# Minibinder design against a Rothia NADP oxidoreductase

The target is NADP oxidoreductase from Rothia, possibly a single domain of it.

Target sequence: MKVSIIGAGKLGTALARLAVAAGHETLIHARPKPMLDIILGSLVPEAKLVSFEEAALADVMILAVPRTALDSFDFSLVRGIIIDATNPWEATGTVVESSALAGLSVPVVRTLNHIAYEELTSDSRVLNPHALPRAVAVVEAGEGTAAAADFVESLGFDAVVVQDDAAHLFEPDGRYFGAPLTAEELASL

Starting binder sequence: SRVYTEAERRQGFRDFFFPDDGAFGPSKATEDNLEEMLEILRSGSPDAPRRLRRLLKRLYFNDDSD

The two are predicted to dock like this:
């Protein structure tokens, strides 16, 4: 599928690597910075740097920027689903909504925020076929939840849908934020 | 192709290694790794792109491939 990633920091670069390895057409949008072209060309040469407008046409857009940067984008342009992998570092085991993502006409699904960027590459069975199975929580969001779960599975993880009353466990300082769980362990929550 | 000054190279690598980018996870990179990358580029060697790629992949993907 076509996947766009907003942000070219450590998380965004790791996600782009996974998306390419999974066989997705991979687009990156990031603000121009010194050395960005050399760094991305070294780490993810198969990905294409694009405008936000082109990234908004993807089937899946993954948000991998600081949460404070979300206000700089017009998400009404998005045609596919949004995966919110951003973190509100002020949270203390609570769900903190982003006003930038409120009221959109496309699904916004919270997932991939609670796994360290380094573990995305080491624990993905796409990049490391011998990695032990690792679960990733996908917060139930109605329409778009199944597509987000399928996308997480394509990256080499076991997607486990969690209900809203468990979502706080996967926020900063939440009990399972960063925890390497199996699908069985995660489903028993 | 884009040519970067030493100051731009240092800032670009610093922004990538030690960012406030909101990413969850510890940085493996050290100040010595930053200096190593600058030295690779400063060398002007024909293999500098390959050496840089290898170091970046090792630090962030645990991957030694070229």
């Amino acid at each position: 599928m076509k996947v766009s990633i907003i942000g070219a920091g450590k998380l965004g670069t790791a996600l782009a690597r996974l998306a390419v390895a999974a066989g997705h057409e991979t687009l990156i949008h990031a603000r121009p910075k010194p050395m960005l072209d050399i760094i991305l060309g070294s780490l993810v040469p198969e990905a294409k740097l694009v405008s936000f407008e082109e990234a908004a046409l993807a089937d899946v857009m993954i948000l991998a920027v600081p949460r404070t940067a979300l206000d700089s984008f017009d998400f009404s342009l998005v045609r596919g689903i949004i995966i919110d992998a951003t973190n509100p570092w002020e949270a203390t085991g609570t769900v903190v909504e982003s006003s930038a993502l409120a009221g959109l006409s496309v699904p916004v699904v919270r997932t991939l925020n609670h796994i360290a960027y380094e573990e995305l590459t080491s624990d993905s069975r796409v990049l490391n076929p011998h990695a032990l199975p690792r679960a990733v929580a996908v917060v139930e969001a109605g329409e778009g939840t199944a597509a987000a779960a399928d996308f997480v599975e394509s990256l080499g993880f076991d997607a486990v849908v969690v209900q809203d009353d468990a979502a706080h466990l996967f926020e900063p300082d939440g009990r399972y934020f960063g925890a390497p769980l199996t699908a069985e362990e995660l489903a028993s929550l | 192709s884009r040519v970067y000054t030493e100051a731009e190279r240092r800032q670009g690598f610093r922004d990538f290694f030690f960012p406030d980018d909101g990413a969850f996870g510890p940085s493996k990179a050290t100040e010595d790794n930053l200096e190593e990358m600058l030295e690779i580029l400063r060398s002007g060697s024909p293999d500098a792109p390959r050496r840089l790629r290898r170091l970046l992949k090792r630090l962030y993907f645990n991957d030694d491939s070229d």

All structures and binding effects described here come from computation, not from measurement.

## 1. Position 24

The first mutant changes F to M at position 24. This binder loop residue lies against target W89, H114, I115, A116, F177 and G178, and forms a backbone hydrogen bond with target Y117.

The mutant ranks level with the starting design, which remains the incumbent. M24 only grazes target W89, I115 and Y117, so the contacts do not explain why the replacement costs so little.

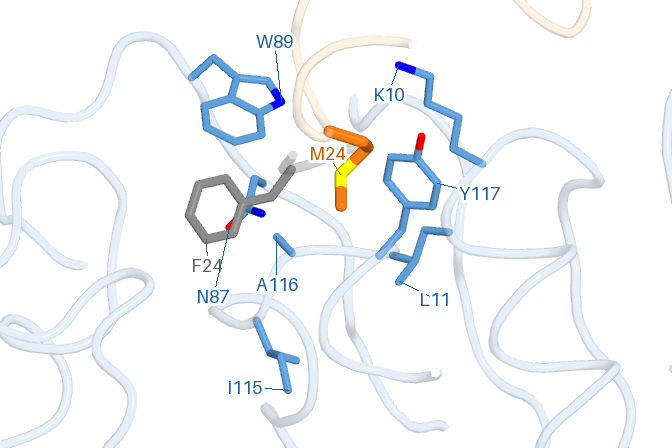
F to M at position 24 near target W89, I115, A116 and Y117, with the old side chain gray, the new one orange and target residues blue. The close-ups each come from a single predicted structure, whose polar contacts are dashed; a bond that most other predictions lack is treated as absent in the text.

## 2. Position 24

The same phenylalanine, set against target W89 and its neighbors, undergoes another replacement: F to Y at position 24.

Predicted affinity is essentially unchanged, and F24 stays. Tyrosine reproduces the packing and the backbone bond to target Y117, while its hydroxyl appears to add nothing useful.

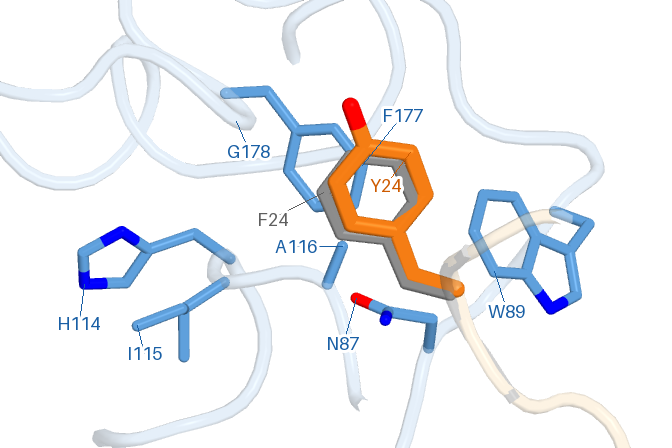
F to Y at position 24, with target W89, H114, I115, A116 and F177.

## 3. Positions 25 and 41

This mutant combines G to N at position 25 with L to Q at position 41. Binder G25, in the loop, brushes target A116 and Y117; binder L41, in helix 2, brushes target M35.

The pair ranks worse and is dropped. No reliable binding arrangement emerges. The loop may need glycine's flexibility, or the fold may need a hydrophobic leucine, but the two effects cannot be separated.

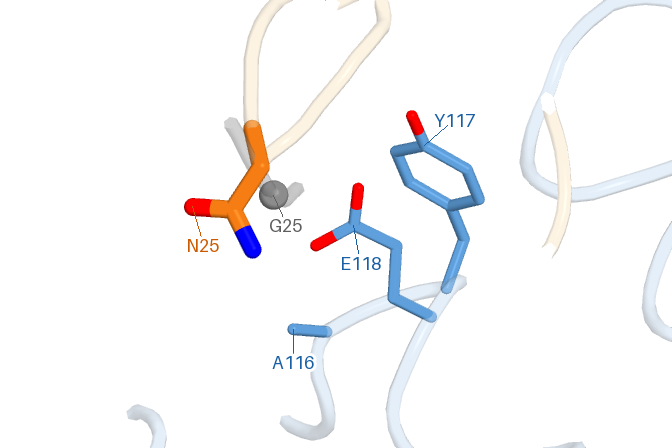
G to N at position 25, with target A116, Y117 and E118.

## 4. Position 8

The replacement is E to D at position 8, in helix 1, where the glutamate makes only glancing contact with target P34 and M35.

It is expected to reduce affinity, so E8 remains. D8 touches the same residues just as lightly, leaving the loss unexplained by contacts. Aspartate's lower helix propensity is one possible cause.

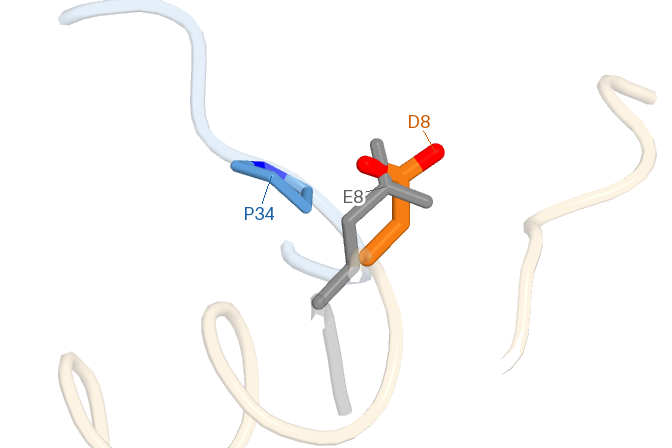
E to D at position 8, beside target P34.

## 5. Positions 11 and 24

Here Q to E at position 11 accompanies F to L at position 24. Binder Q11, in helix 1, has no consistent target partner, while F24 occupies the patch around target W89 and F177.

The mutant ranks better and becomes the incumbent. Binder E11 rests on target P34, and L24 keeps the phenylalanine's contacts apart from target G178. Binder D21 also gains a salt bridge to target K10 and a hydrogen bond to the backbone of target L11. Either replacement could be responsible.

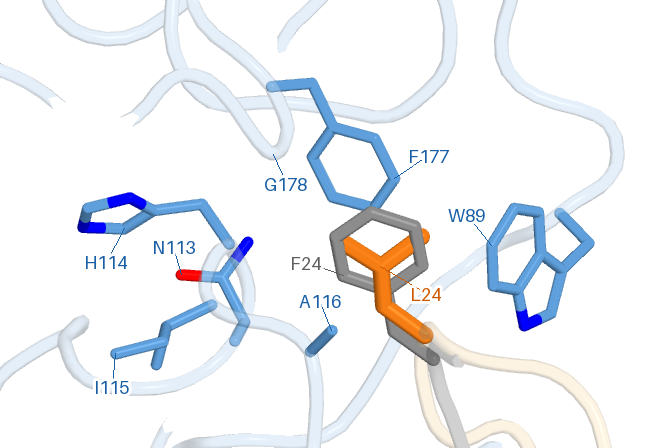
F to L at position 24, with target W89, H114, I115, A116 and F177.

## 6. Position 26

Next comes P to E at position 26, a loop residue whose backbone hydrogen-bonds to target Y117.

The replacement is expected to enhance affinity and is carried forward. The E26 backbone bonds to both Y117 and E118 of the target, plausibly because removing proline frees an amide hydrogen. Binder Y60 gains a bond to the target K10 backbone. The improvement comes despite lost salt bridges from binder D21 to target K10 and from binder K28 to target E118.

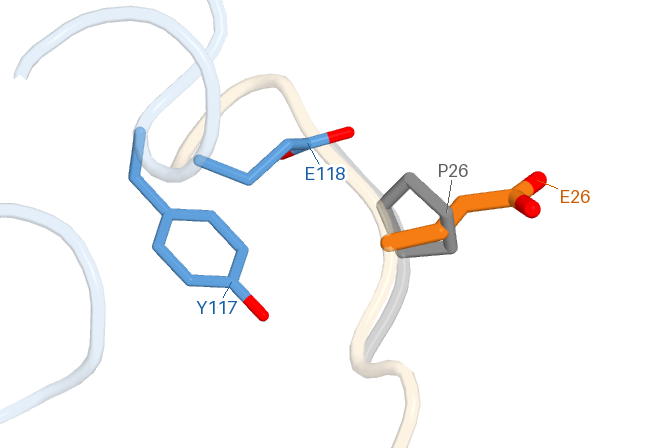
P to E at position 26, with target Y117 and E118.

## 7. Positions 57 and 61

Helix 3 receives K to R at position 57 and F to I at position 61. Binder K57 skims target S42 and L43, and binder F61 presses against target R17, L43 and T121.

The ranking hardly moves, and neither replacement is kept. I61 holds target R17 and T121 but loses L43, while R57 brings positive charge close to target R17. Added packing by binder F16 and Y60 may offset these drawbacks.

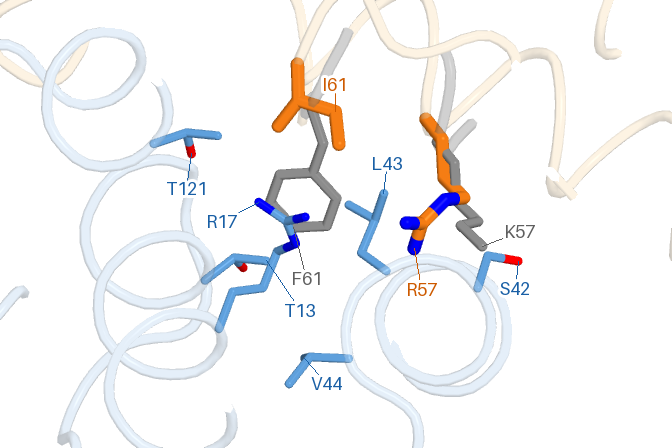
K to R at position 57 and F to I at position 61, with target R17, S42, L43 and T121.

## 8. Positions 16 and 61

This mutant pairs F to R at position 16 with F to A at position 61. Binder F16, in helix 1, covers target T13, I39 and L43; binder F61 meets target R17, L43 and T121.

It ranks far worse than the incumbent and is discarded. The prediction finds no dependable placement for the binder. Putting a charge on a largely hydrophobic surface while removing a neighboring ring probably undermines the packing, though neither replacement can be blamed alone.

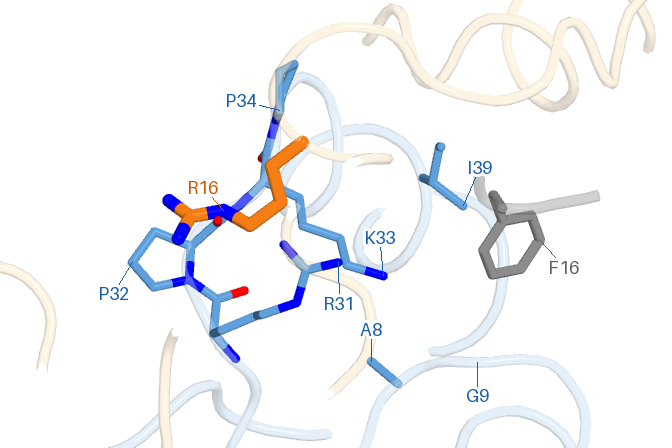
F to R at position 16 with the designs superimposed, near target G9, K33, P34 and I39.

## 9. Position 24

The replacement is L to P at position 24. The leucine nestles among target W89, H114, I115, A116 and F177, with its backbone bonded to target Y117.

Predicted affinity falls, and L24 is retained. Proline keeps the Y117 bond and trades target I115 for N113, but binder E26 loses its backbone bond to target E118. Since methionine is tolerated here with little packing, proline's constraint on the loop is a likelier cause than its size.

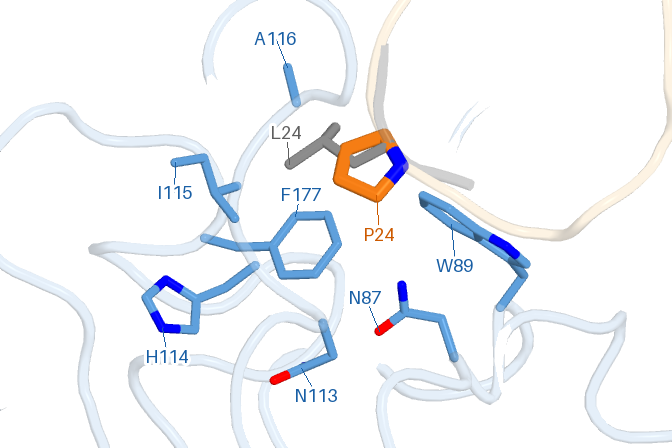
L to P at position 24, with target W89, N113, H114, I115 and F177.

## 10. Position 57

This mutant carries K to N at position 57, where the lysine lies at the fringe of target S42 and L43.

It ties with the incumbent and is set aside. N57 hydrogen-bonds to target R17 and the target S42 backbone, and binder D21 recovers its salt bridge to target K10. These polar contacts may do little more than replace bonds to water.

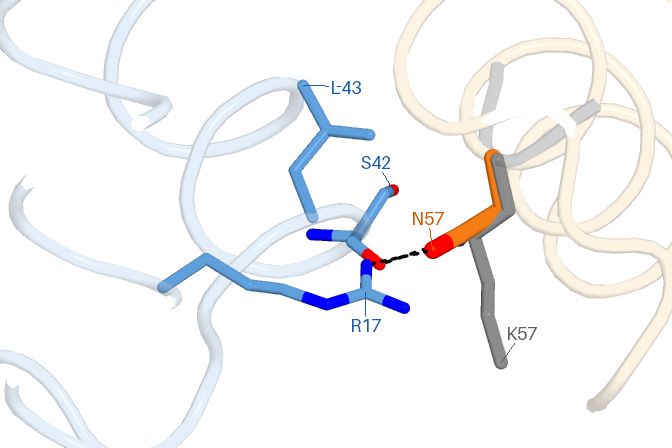
K to N at position 57, with target R17, S42 and L43.

## 11. Position 60

In helix 3, the replacement is Y to L at position 60. The tyrosine lies against target K10, T13, L43 and Y117 and hydrogen-bonds to the K10 backbone.

This mutant ranks better and takes over as incumbent. L60 still meets target K10, T13 and Y117, without the hydrogen bond or the L43 contact. The backbones of binder F16 and P19 now bond to target K10, and F16 gains target G9 while leaving L43. The smaller side chain may let the binder settle more comfortably around K10. Binder E11 loses its contact with target P34.

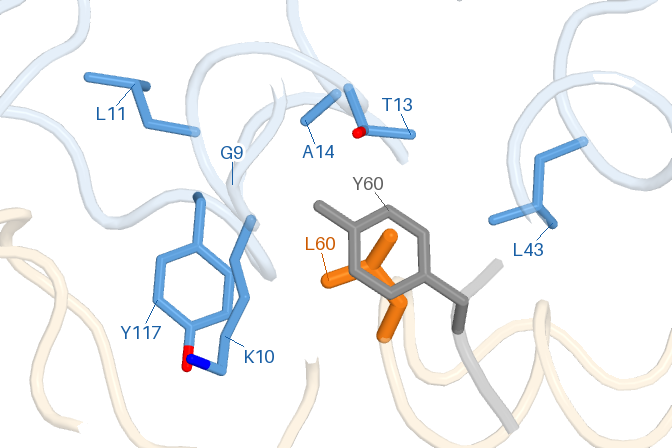
Y to L at position 60, with target K10, T13, L43 and Y117.

## 12. Position 27

The loop receives S to Q at position 27. The serine touches target K10 and bonds through its backbone to target Y117.

Affinity is expected to stay about the same, so S27 remains. Q27 has only faint contact with either residue. New packing of binder A23 on target Y117 and binder F16 on target T13 may compensate.

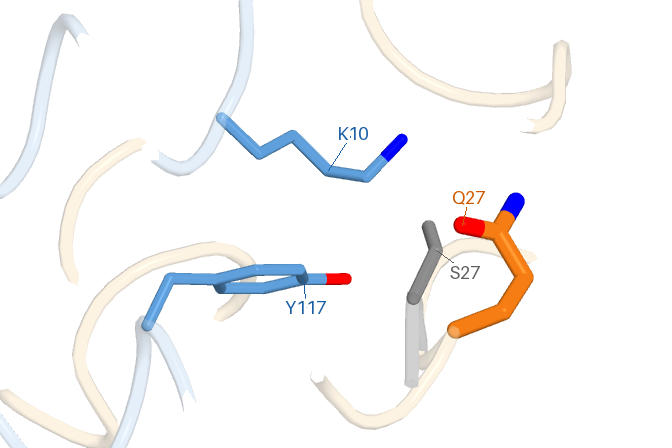
S to Q at position 27, with target K10 and Y117.

## 13. Position 61

The replacement is F to W at position 61, whose ring sits against target T13, A14, R17 and T121 in the incumbent.

The two designs rank alike, and F61 is kept. Tryptophan also reaches target L43, but binder K57 loses that residue and binder L60 loses target T13. The larger ring seems to redistribute packing without improving it.

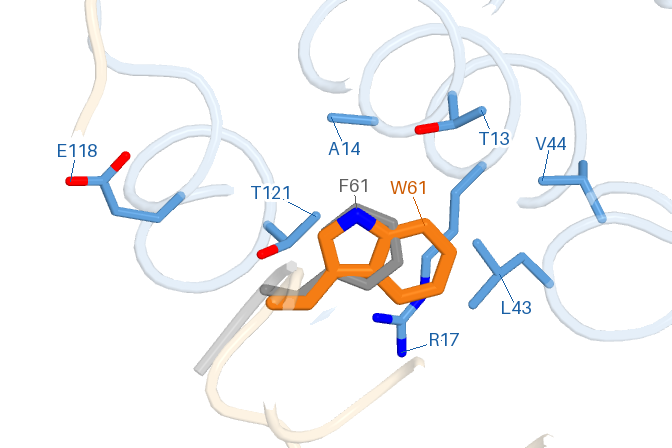
F to W at position 61, with target T13, A14, R17, L43 and T121.

## 14. Position 24

This mutant restores the starting residue with L to F at position 24, where leucine contacts target W89, H114, I115, A116 and F177.

There is no appreciable change in rank, so leucine stays. Phenylalanine regains target G178 and preserves the backbone bond to Y117. The tie hints that the gain in mutant 5 owes more to binder E11 than to L24, although the surrounding sequence has since changed.

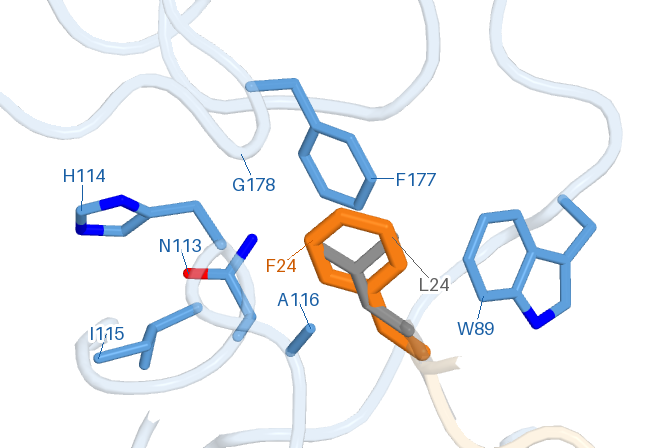
L to F at position 24, with target W89, H114, I115, F177 and G178.

## 15. Position 16

In helix 1, the replacement is F to L at position 16. The phenylalanine rests on target G9 and I39, and its backbone bonds to target K10.

The mutant is expected to reduce affinity and is not adopted. L16 keeps those contacts, but binder L56 loses target I39, and binder L60 loses target T13 and Y117. The aromatic ring may help hold helix 3 in position against the target.

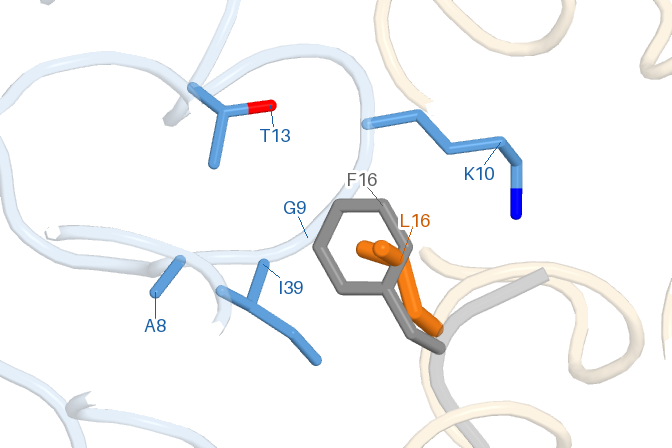
F to L at position 16, with target G9, K10, T13 and I39.

## 16. Position 22

The replacement is G to D at position 22, a loop glycine whose backbone hydrogen-bonds to target W89.

This mutant ranks better and becomes the incumbent. D22 gives up the W89 bond, lies against target K10 and forms a salt bridge with it. Hydrogen bonds from binder F16, P19 and D21 to K10 disappear, while F16 gains packing on target K10 and T13, and D21 on target P66. Charge pairing probably helps, together with the repacking.

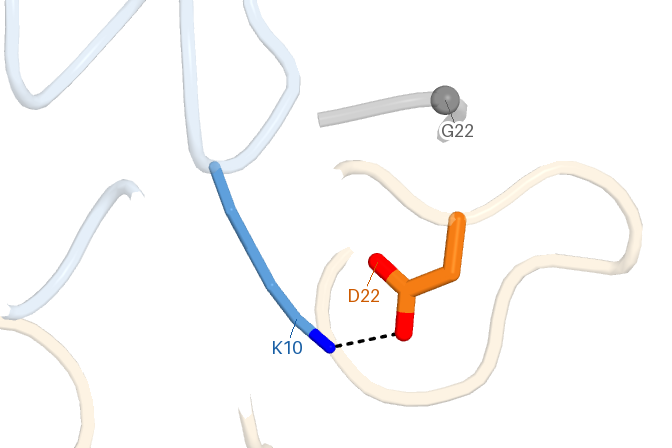
G to D at position 22 with the designs superimposed, beside target K10.

## The resulting design

The best design overall is mutant 16, which carries E11, D22, L24, E26 and L60. It ranks far better than the starting design, and its interface is predicted with confidence.

Final binder sequence: SRVYTEAERREGFRDFFFPDDDALGESKATEDNLEEMLEILRSGSPDAPRRLRRLLKRLLFNDDSD

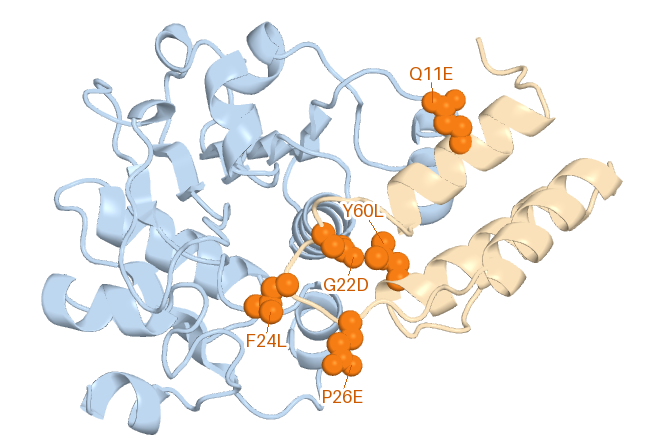
The whole final complex, with the target pale blue, the binder pale orange and side chains that differ from the start as orange spheres.

## What the predictions favor for this target

The predictions favor hydrophobic coverage of the target surface around T13, I39 and L43. Binder position 16 does better with phenylalanine than leucine, whereas position 60 does better with leucine than tyrosine. Position 61 accepts phenylalanine or tryptophan and, alongside R57, isoleucine. Binder Y4, F13 and L56 extend the packing over target M35, I39 and L43, but their alternatives are untested.

In the loop, the models favor backbone hydrogen bonds to target Y117 and E118, with glutamate preferred to proline at binder position 26. Position 24, facing target H114 to A116 and F177, tolerates leucine, methionine or an aromatic side chain.

Acidic binder residues complement the target's basic ones in the final model: D22 pairs with K10, D15 with K33 and D63 with R17. Only D22 is tested as a replacement, and extra polar contacts from position 57 bring no predicted benefit.

The predictions argue against proline at binder position 24, aspartate at 8, N25 combined with Q41 and, most strongly, R16 combined with A61.